# Exploring substitutions in a minibinder against a DUF5615 family PIN-like protein

The target is a DUF5615 family PIN-like protein from Chromatiaceae: MKLLLDMNLSPVWVSLLGTAGWETVHWSAVGDASTSDLHIMGWAKEHGYCVVTNDLDFSAILAATRADGPSVIQIRGQDLAPDSLGQTLITVLRNHADALTDGAILTLDLRTARVRRLPLR

The starting design is a 73-residue minibinder: RPPPPLSRATILFILRLMRNLAERLREAGAEDDPEEDRDIAQVMRRAERGEPGFPEEFDRVFRRFLRRNGLRQ

A model of the two together, with the target as the first chain:
């Protein structure tokens, strides 16, 4: 699976997730910072990316539209730095890689991960 | 930098998202927008047929949709 980081996450995540074995890109290398969430979702789906984000908008769009993708990895919490969260995220992604490849929302809240298969009800 | 151009398949995917989202917003109490519904349907037909100008029409319809529904542009 490939990972797309939204503008709200540090580009430092690119090297960490890349070293863990996933092709990873930050949106700043792809397009305009003001690009809408719907456009980013369309681009991610076309190019086979899972979206990594710290906000609720992508998950809310997936829920409202009953779309079958792209997969979204939603990180919740106060400290989103790779030094503090990185190994937890890597472990969680490895544990759920098949679901994320097939279409899922993964929510990581502190050290708890929840996975919901797409499309949502 | 401008966002990358979208393929026809991706434009159709986004148009389906917009239609479904508009339906959910109406269920949550938003007012009907028959002009928006017609515009989405028309650009979908043009994109399905590969008619010239559908990407520019998509841009116009998409920007209006974001503005009208208070979504991030």
């Amino acid at each position: 699976m490939k990972l797309l980081l939204d503008m709200n996450l540090s580009p430092v995540w690119v090297s960490l997730l890349g070293t863990a074995g996933w092709e990873t890109v930050h949106w700043s290398a792809v397009g305009d910072a003001s690009t809408s969430d719907l456009h980013i979702m369309g681009w991610a789906k076309e190019h086979g990316y899972c979206v990594v984000t710290n906000d609720l908008d992508f998950s809310a769009i997936l829920a409202a539209t009953r779309a079958d993708g792209p997969s979204v990895i939603q990180i919740r919490g106060q400290d989103l730095a790779p030094d503090s969260l990185g190994q937890t995220l890597i472990t969680v992604l490895r544990n759920h890689a098949d679901a994320l490849t097939d279409g899922a929302i993964l929510t990581l809240d502190l050290r708890t991960a929840r996975v919901r298969r797409l499309p949502l009800r | 930098r401008p966002p990358p151009p979208l393929s026809r398949a991706t434009i159709l995917f986004i148009l389906r998202l917009m239609r479904n989202l508009a339906e959910r917003l109406r269920e949550a109490g938003a007012e009907d927008d028959p002009e928006e519904d017609r515009d989405i349907a028309q650009v979908m037909r043009r994109a399905e047929r590969g008619e010239p100008g559908f990407p520019e029409e998509f841009d116009r319809v998409f920007r209006r949709f974001l503005r009208r529904n208070g979504l991030r542009q």

The site centers on a target helix carrying L38, H39, G42, W43 and E46. The binder's N-terminal loop runs past target A29 to D32, its first helix reaches from target E46 to T65, and its third helix sits beside target S36 and L38.

All structures and outcomes here are computed rather than measured. Each step modifies the current lead, the best design so far, and is compared with it.

## Step 1: P3F

The P3F variant probably binds less strongly and is dropped. Phenylalanine in the N-terminal loop rests on target H39 as proline does, but binder R1 loses its hydrogen bonds to target A29 and D32. Proline's rigidity may keep the terminus in place.

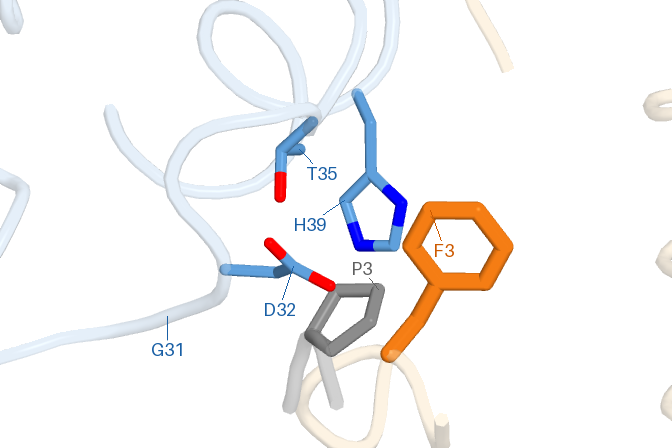
P3F with target G31, D32, T35 and H39, showing the old side chain in gray, the new in orange and target residues in blue. Here and below, any dashes link polar atoms that lie close in one sampled model; a bond that most other predictions lack is treated as absent in the text.

## Step 2: R1K and T10A

The complex bearing R1K and T10A is likely tighter, and both are carried forward. The terminal lysine keeps arginine's hydrogen bonds while shifting its packing from target A29 to V30. In the first helix, alanine still touches target E46 but gives up threonine's hydrogen bond to it and contact with G42. Binder L6 gains target W43, and binder F13 gains target P70. The helix may seat better, though neither substitution can be credited alone.

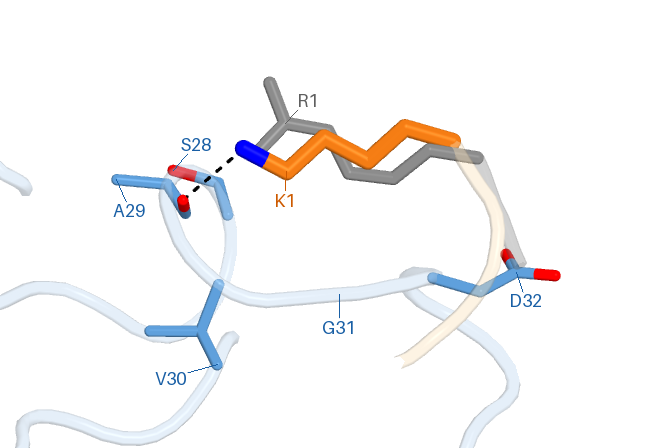
R1K with target S28 through D32.

## Step 3: N20Y and Q73W

The variant with N20Y and Q73W is predicted to associate far less readily, so the lead stands. Tyrosine in the first helix touches target T65 but loses asparagine's hydrogen bond to its backbone. The C-terminal tryptophan reaches target L38 and I61, whereas glutamine only grazes S34 to S36. Binder F13 also leaves target P70, so the added packing may come at the expense of fit elsewhere.

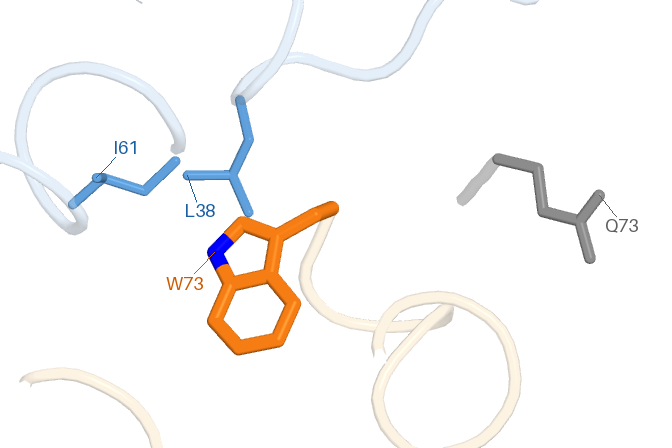
Q73W with target L38 and I61, the old binder overlaid on the new pose.

## Step 4: S7L

The S7L mutant is expected to bind far less avidly and is discarded. Serine, just before the first helix, hydrogen-bonds to target E46. Leucine's side chain cannot do so, which may explain the result, but the variant cannot be placed reliably on the target.

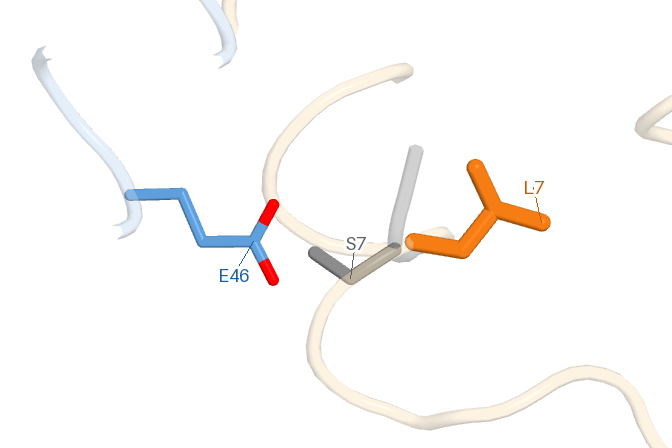
S7L with target E46, the variant overlaid on the earlier pose.

## Step 5: K1L and F65V

The predicted binding outlook for K1L with F65V is strongly negative, and neither is kept. Leucine lies against target A29 to G31 but lacks lysine's hydrogen bond to A29. In the third helix, valine loses phenylalanine's light touch on target L38. Binder P3 also parts from target H39. Either substitution could be responsible.

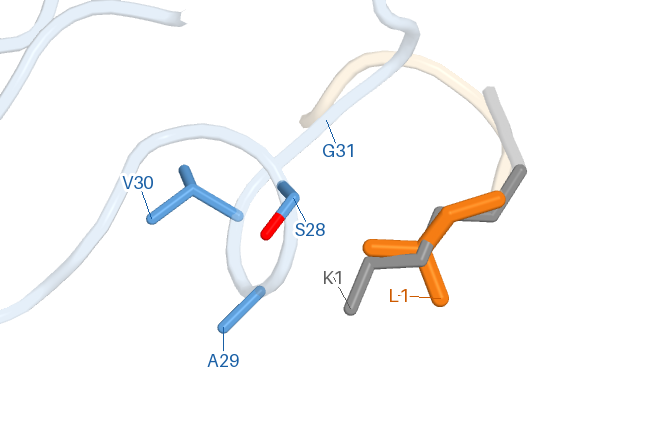
K1L with target S28 through G31.

## Step 6: P3S and P4F

The variant with P3S and P4F probably binds much less strongly, so both prolines stay. Position 3 loses target H39, while position 4 keeps target V30 but loses W43. Binder K1 also loses its hydrogen bonds, again suggesting that a stiff loop positions the terminus.

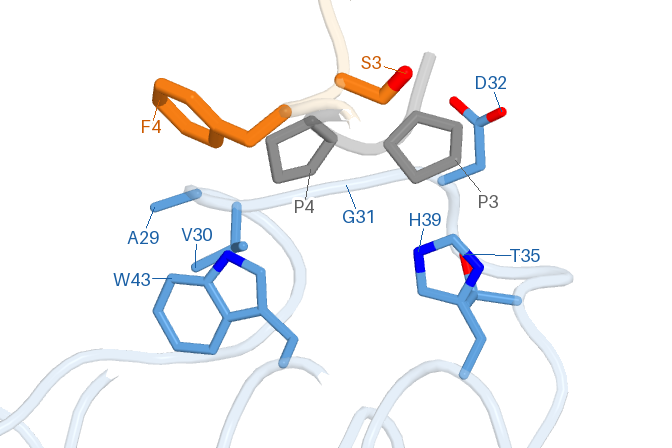
P3S and P4F with target residues including V30, H39 and W43.

## Step 7: P2I and F65Y

The complex bearing P2I and F65Y is likely much looser, and the pair is dropped. Isoleucine loses proline's faint contact with target V30 and G31, while tyrosine brushes target L38 as phenylalanine does. Binder K1 loses target V30 and D32, and binder P3 loses target H39. A disturbed loop is plausible, but the added hydroxyl may also matter.

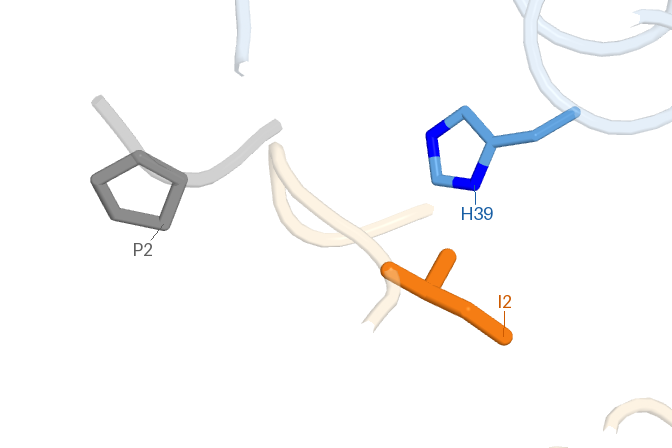
P2I with target H39, the old binder overlaid on the new pose.

## Step 8: L21V and Q73W

With L21V and Q73W, the binder is predicted to associate far less readily, leaving the lead unchanged. Valine in the first helix settles on target T65, which leucine only skims, while tryptophan, like glutamine, hardly engages target S34 to S36. Binder R24 shifts from target A64 to R66, a possibly unfavorable meeting of positive charges. Binder P4 and I14 lose target W43 and L38, respectively.

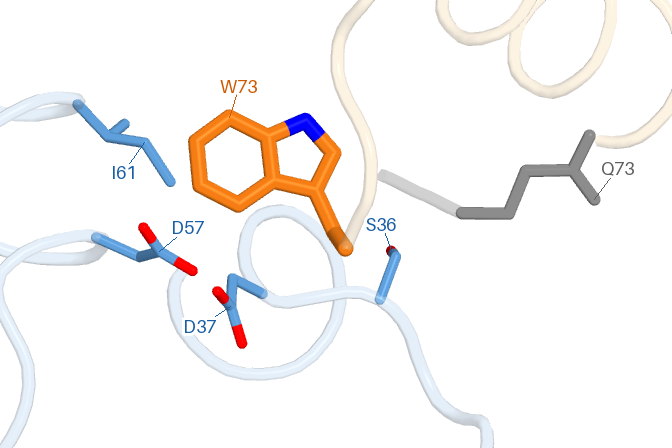
Q73W with target S36, D37, D57 and I61, the old binder overlaid on the new pose.

## Step 9: L71M and R72K

The mutant with L71M and R72K is expected to bind more avidly and becomes the current lead. In the C-terminal loop, methionine reaches target L38, whereas leucine has no stable partner. Arginine grazes target S36 and D37, and lysine only S36. Methionine's flexible, nonpolar chain offers a plausible explanation, although it is not tested alone.

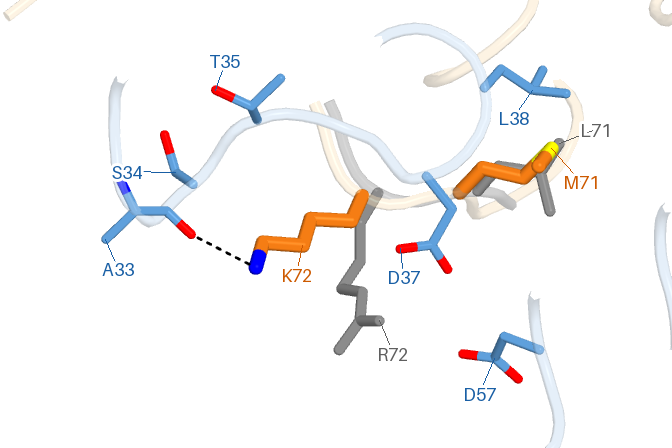
L71M and R72K with target residues including S34, D37 and L38.

## Step 10: F62A

The computed binding outlook for F62A is strongly negative, so phenylalanine stays. From the third helix its ring covers target L38 and H39, while alanine scarcely reaches L38. Binder F13 and L17 also lose packing. New contacts, including a hydrogen bond from binder R63 to target S34, apparently cannot replace the missing nonpolar surface.

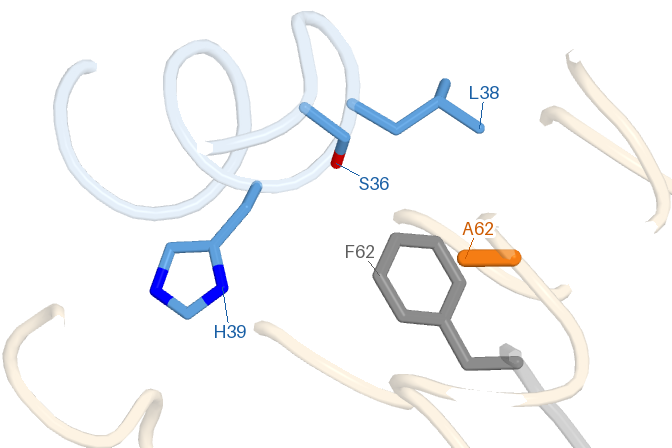
F62A with target S36, L38 and H39.

## Step 11: F65M

The F65M variant probably binds much less strongly and is set aside. In the current lead, phenylalanine sits against target L38. Methionine only brushes it, and binder L21 loses target L38 and T65. The rigid ring may support neighboring packing better than a flexible chain.

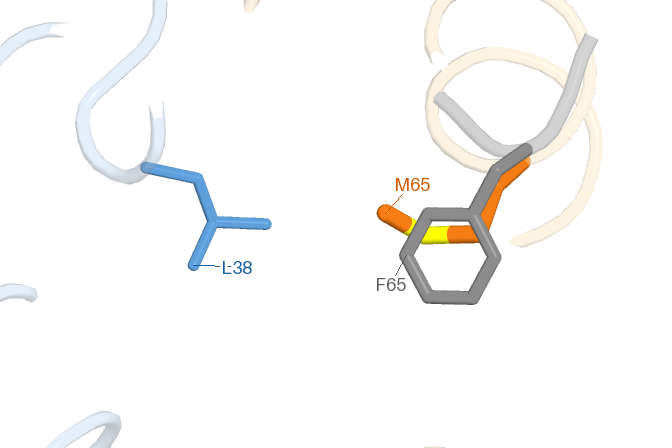
F65M with target L38.

## Step 12: I14V

The complex bearing I14V is likely tighter, making this variant the current lead. The shorter side chain in the first helix keeps target L38 and releases G42, while binder P3 gains target T35. Glycine leaves the target's backbone exposed, so less bulk opposite it may let the helices fit more comfortably.

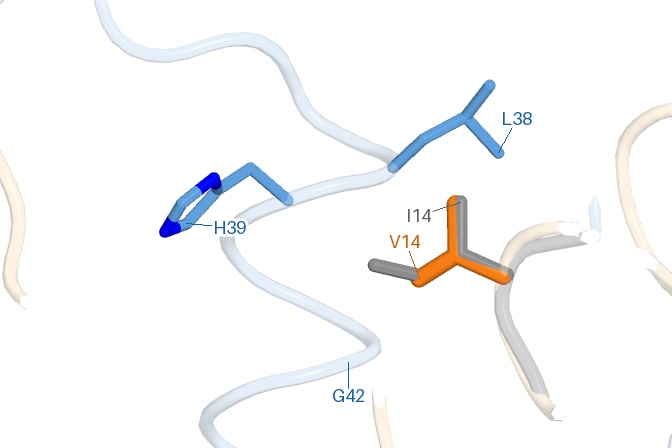
I14V with target L38, H39 and G42.

## Step 13: L6F

The L6F variant is predicted to associate far less readily and is not kept. In the N-terminal loop, phenylalanine retains leucine's contacts with target H39 and W43 and adds G42. The contacts do not explain the result, though crowding is possible.

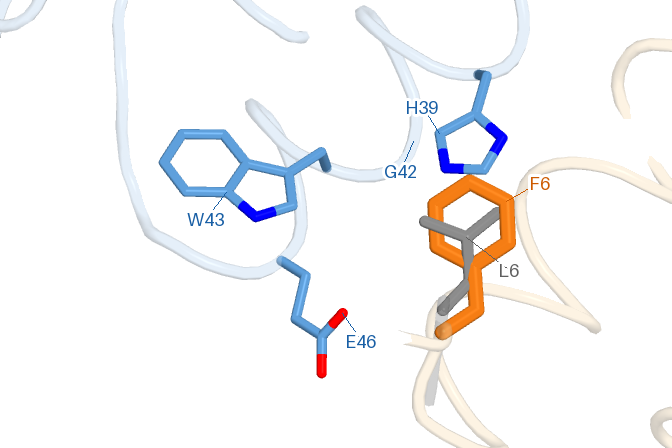
L6F with target H39, G42, W43 and E46.

## Step 14: F13S

The F13S mutant is expected to bind far less avidly, so the lead stands. From the first helix, phenylalanine spans target G42, K45 and P70. Small, polar serine presumably cannot cover that surface, although the variant's modelled position is too uncertain to assign contacts.

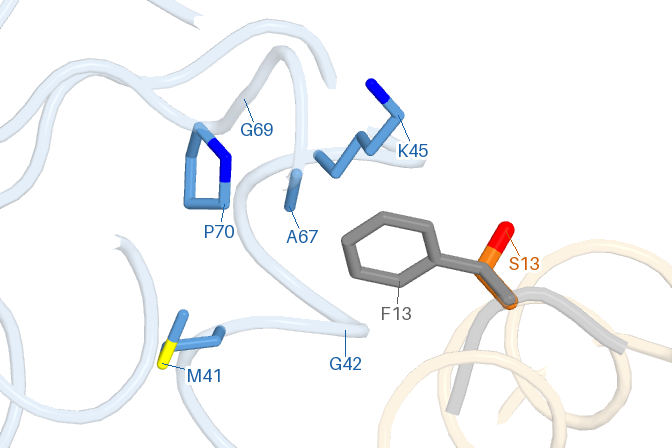
F13S with target residues including G42, K45 and P70.

## Step 15: N20R

The predicted binding outlook for N20R is neutral, and asparagine stays. Both residues touch target T65 and hydrogen-bond to its backbone, suggesting that either donor serves.

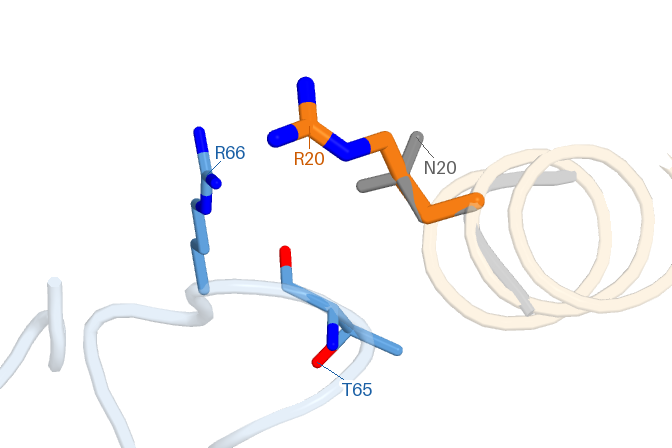
N20R with target T65 and R66.

## Step 16: N20R and V43A

The variant with N20R and V43A probably binds about as strongly and is not adopted. Arginine again preserves the interactions with target T65. Binder position 43, in the second helix, has no lasting target contact before or after. Binder F13 gains target M41 without evident benefit.

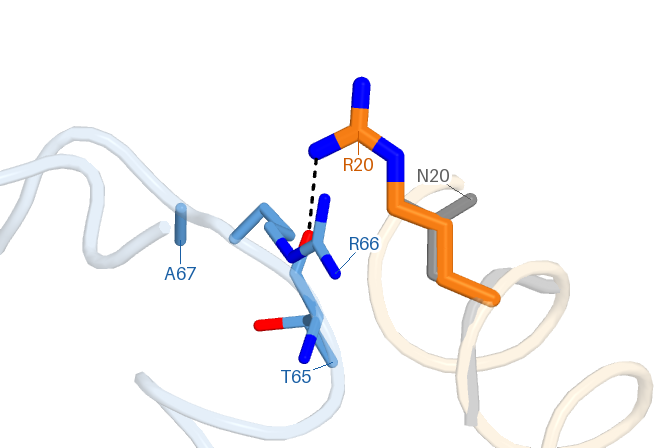
N20R with target T65, R66 and A67.

## Step 17: N20R and D32A

The complex bearing N20R and D32A is likely about as tight as the lead's, so neither is retained. Arginine keeps the hydrogen bond to target T65, and binder loop position 32 has no stable target partner as either residue. Binder F65 loses target L38 without evident cost, so that contact alone may not explain the ring's value.

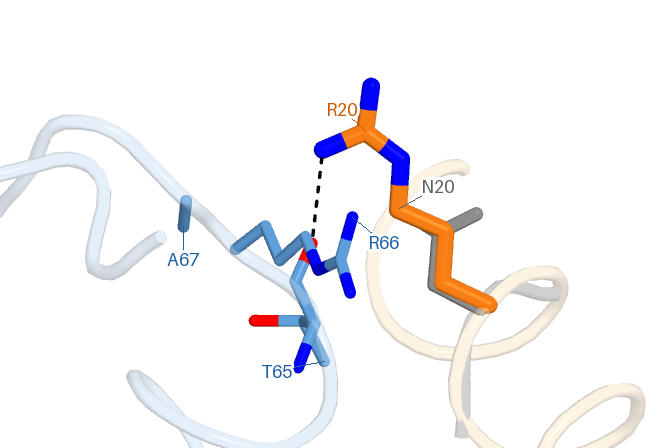
N20R beside target T65, R66 and A67.

## The final design and what the target wants

The best design comes from step 12 and carries R1K, T10A, I14V, L71M and R72K. It is predicted to bind far better than the start, with a confidently modelled interface.

Its sequence is: KPPPPLSRAAILFVLRLMRNLAERLREAGAEDDPEEDRDIAQVMRRAERGEPGFPEEFDRVFRRFLRRNGMKQ

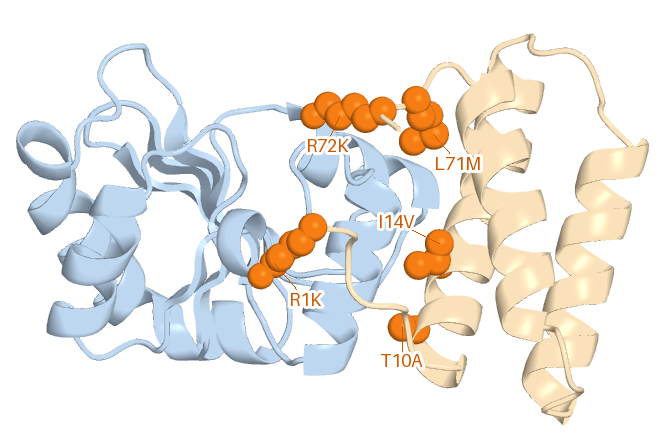
The final complex, with the target pale blue, the binder pale orange and side chains that differ from the start as orange spheres.

The predictions favor a nonpolar cluster around target L38, formed by binder V14, L17, L21, F62, F65 and M71. Phenylalanine is preferred over the alternatives tried at binder positions 62 and 65, and at 13, which covers target G42, K45 and P70. Compact residues suit the nearby helix face: valine at binder position 14 and, on evidence from a paired substitution, alanine at 10.

Around this core, the predictions favor a proline-rich binder loop along target V30, H39 and W43. They also favor hydrogen-bond donors: lysine at binder position 1 for target A29, serine at 7 for target E46, and asparagine or arginine at 20 for target T65.

They argue against replacing those prolines, making the donors nonpolar, removing the interface phenylalanines or enlarging binder L6 to phenylalanine. Tryptophan at binder position 73 is suspect, though tested only in pairs. Added contact alone does not ensure better predicted binding.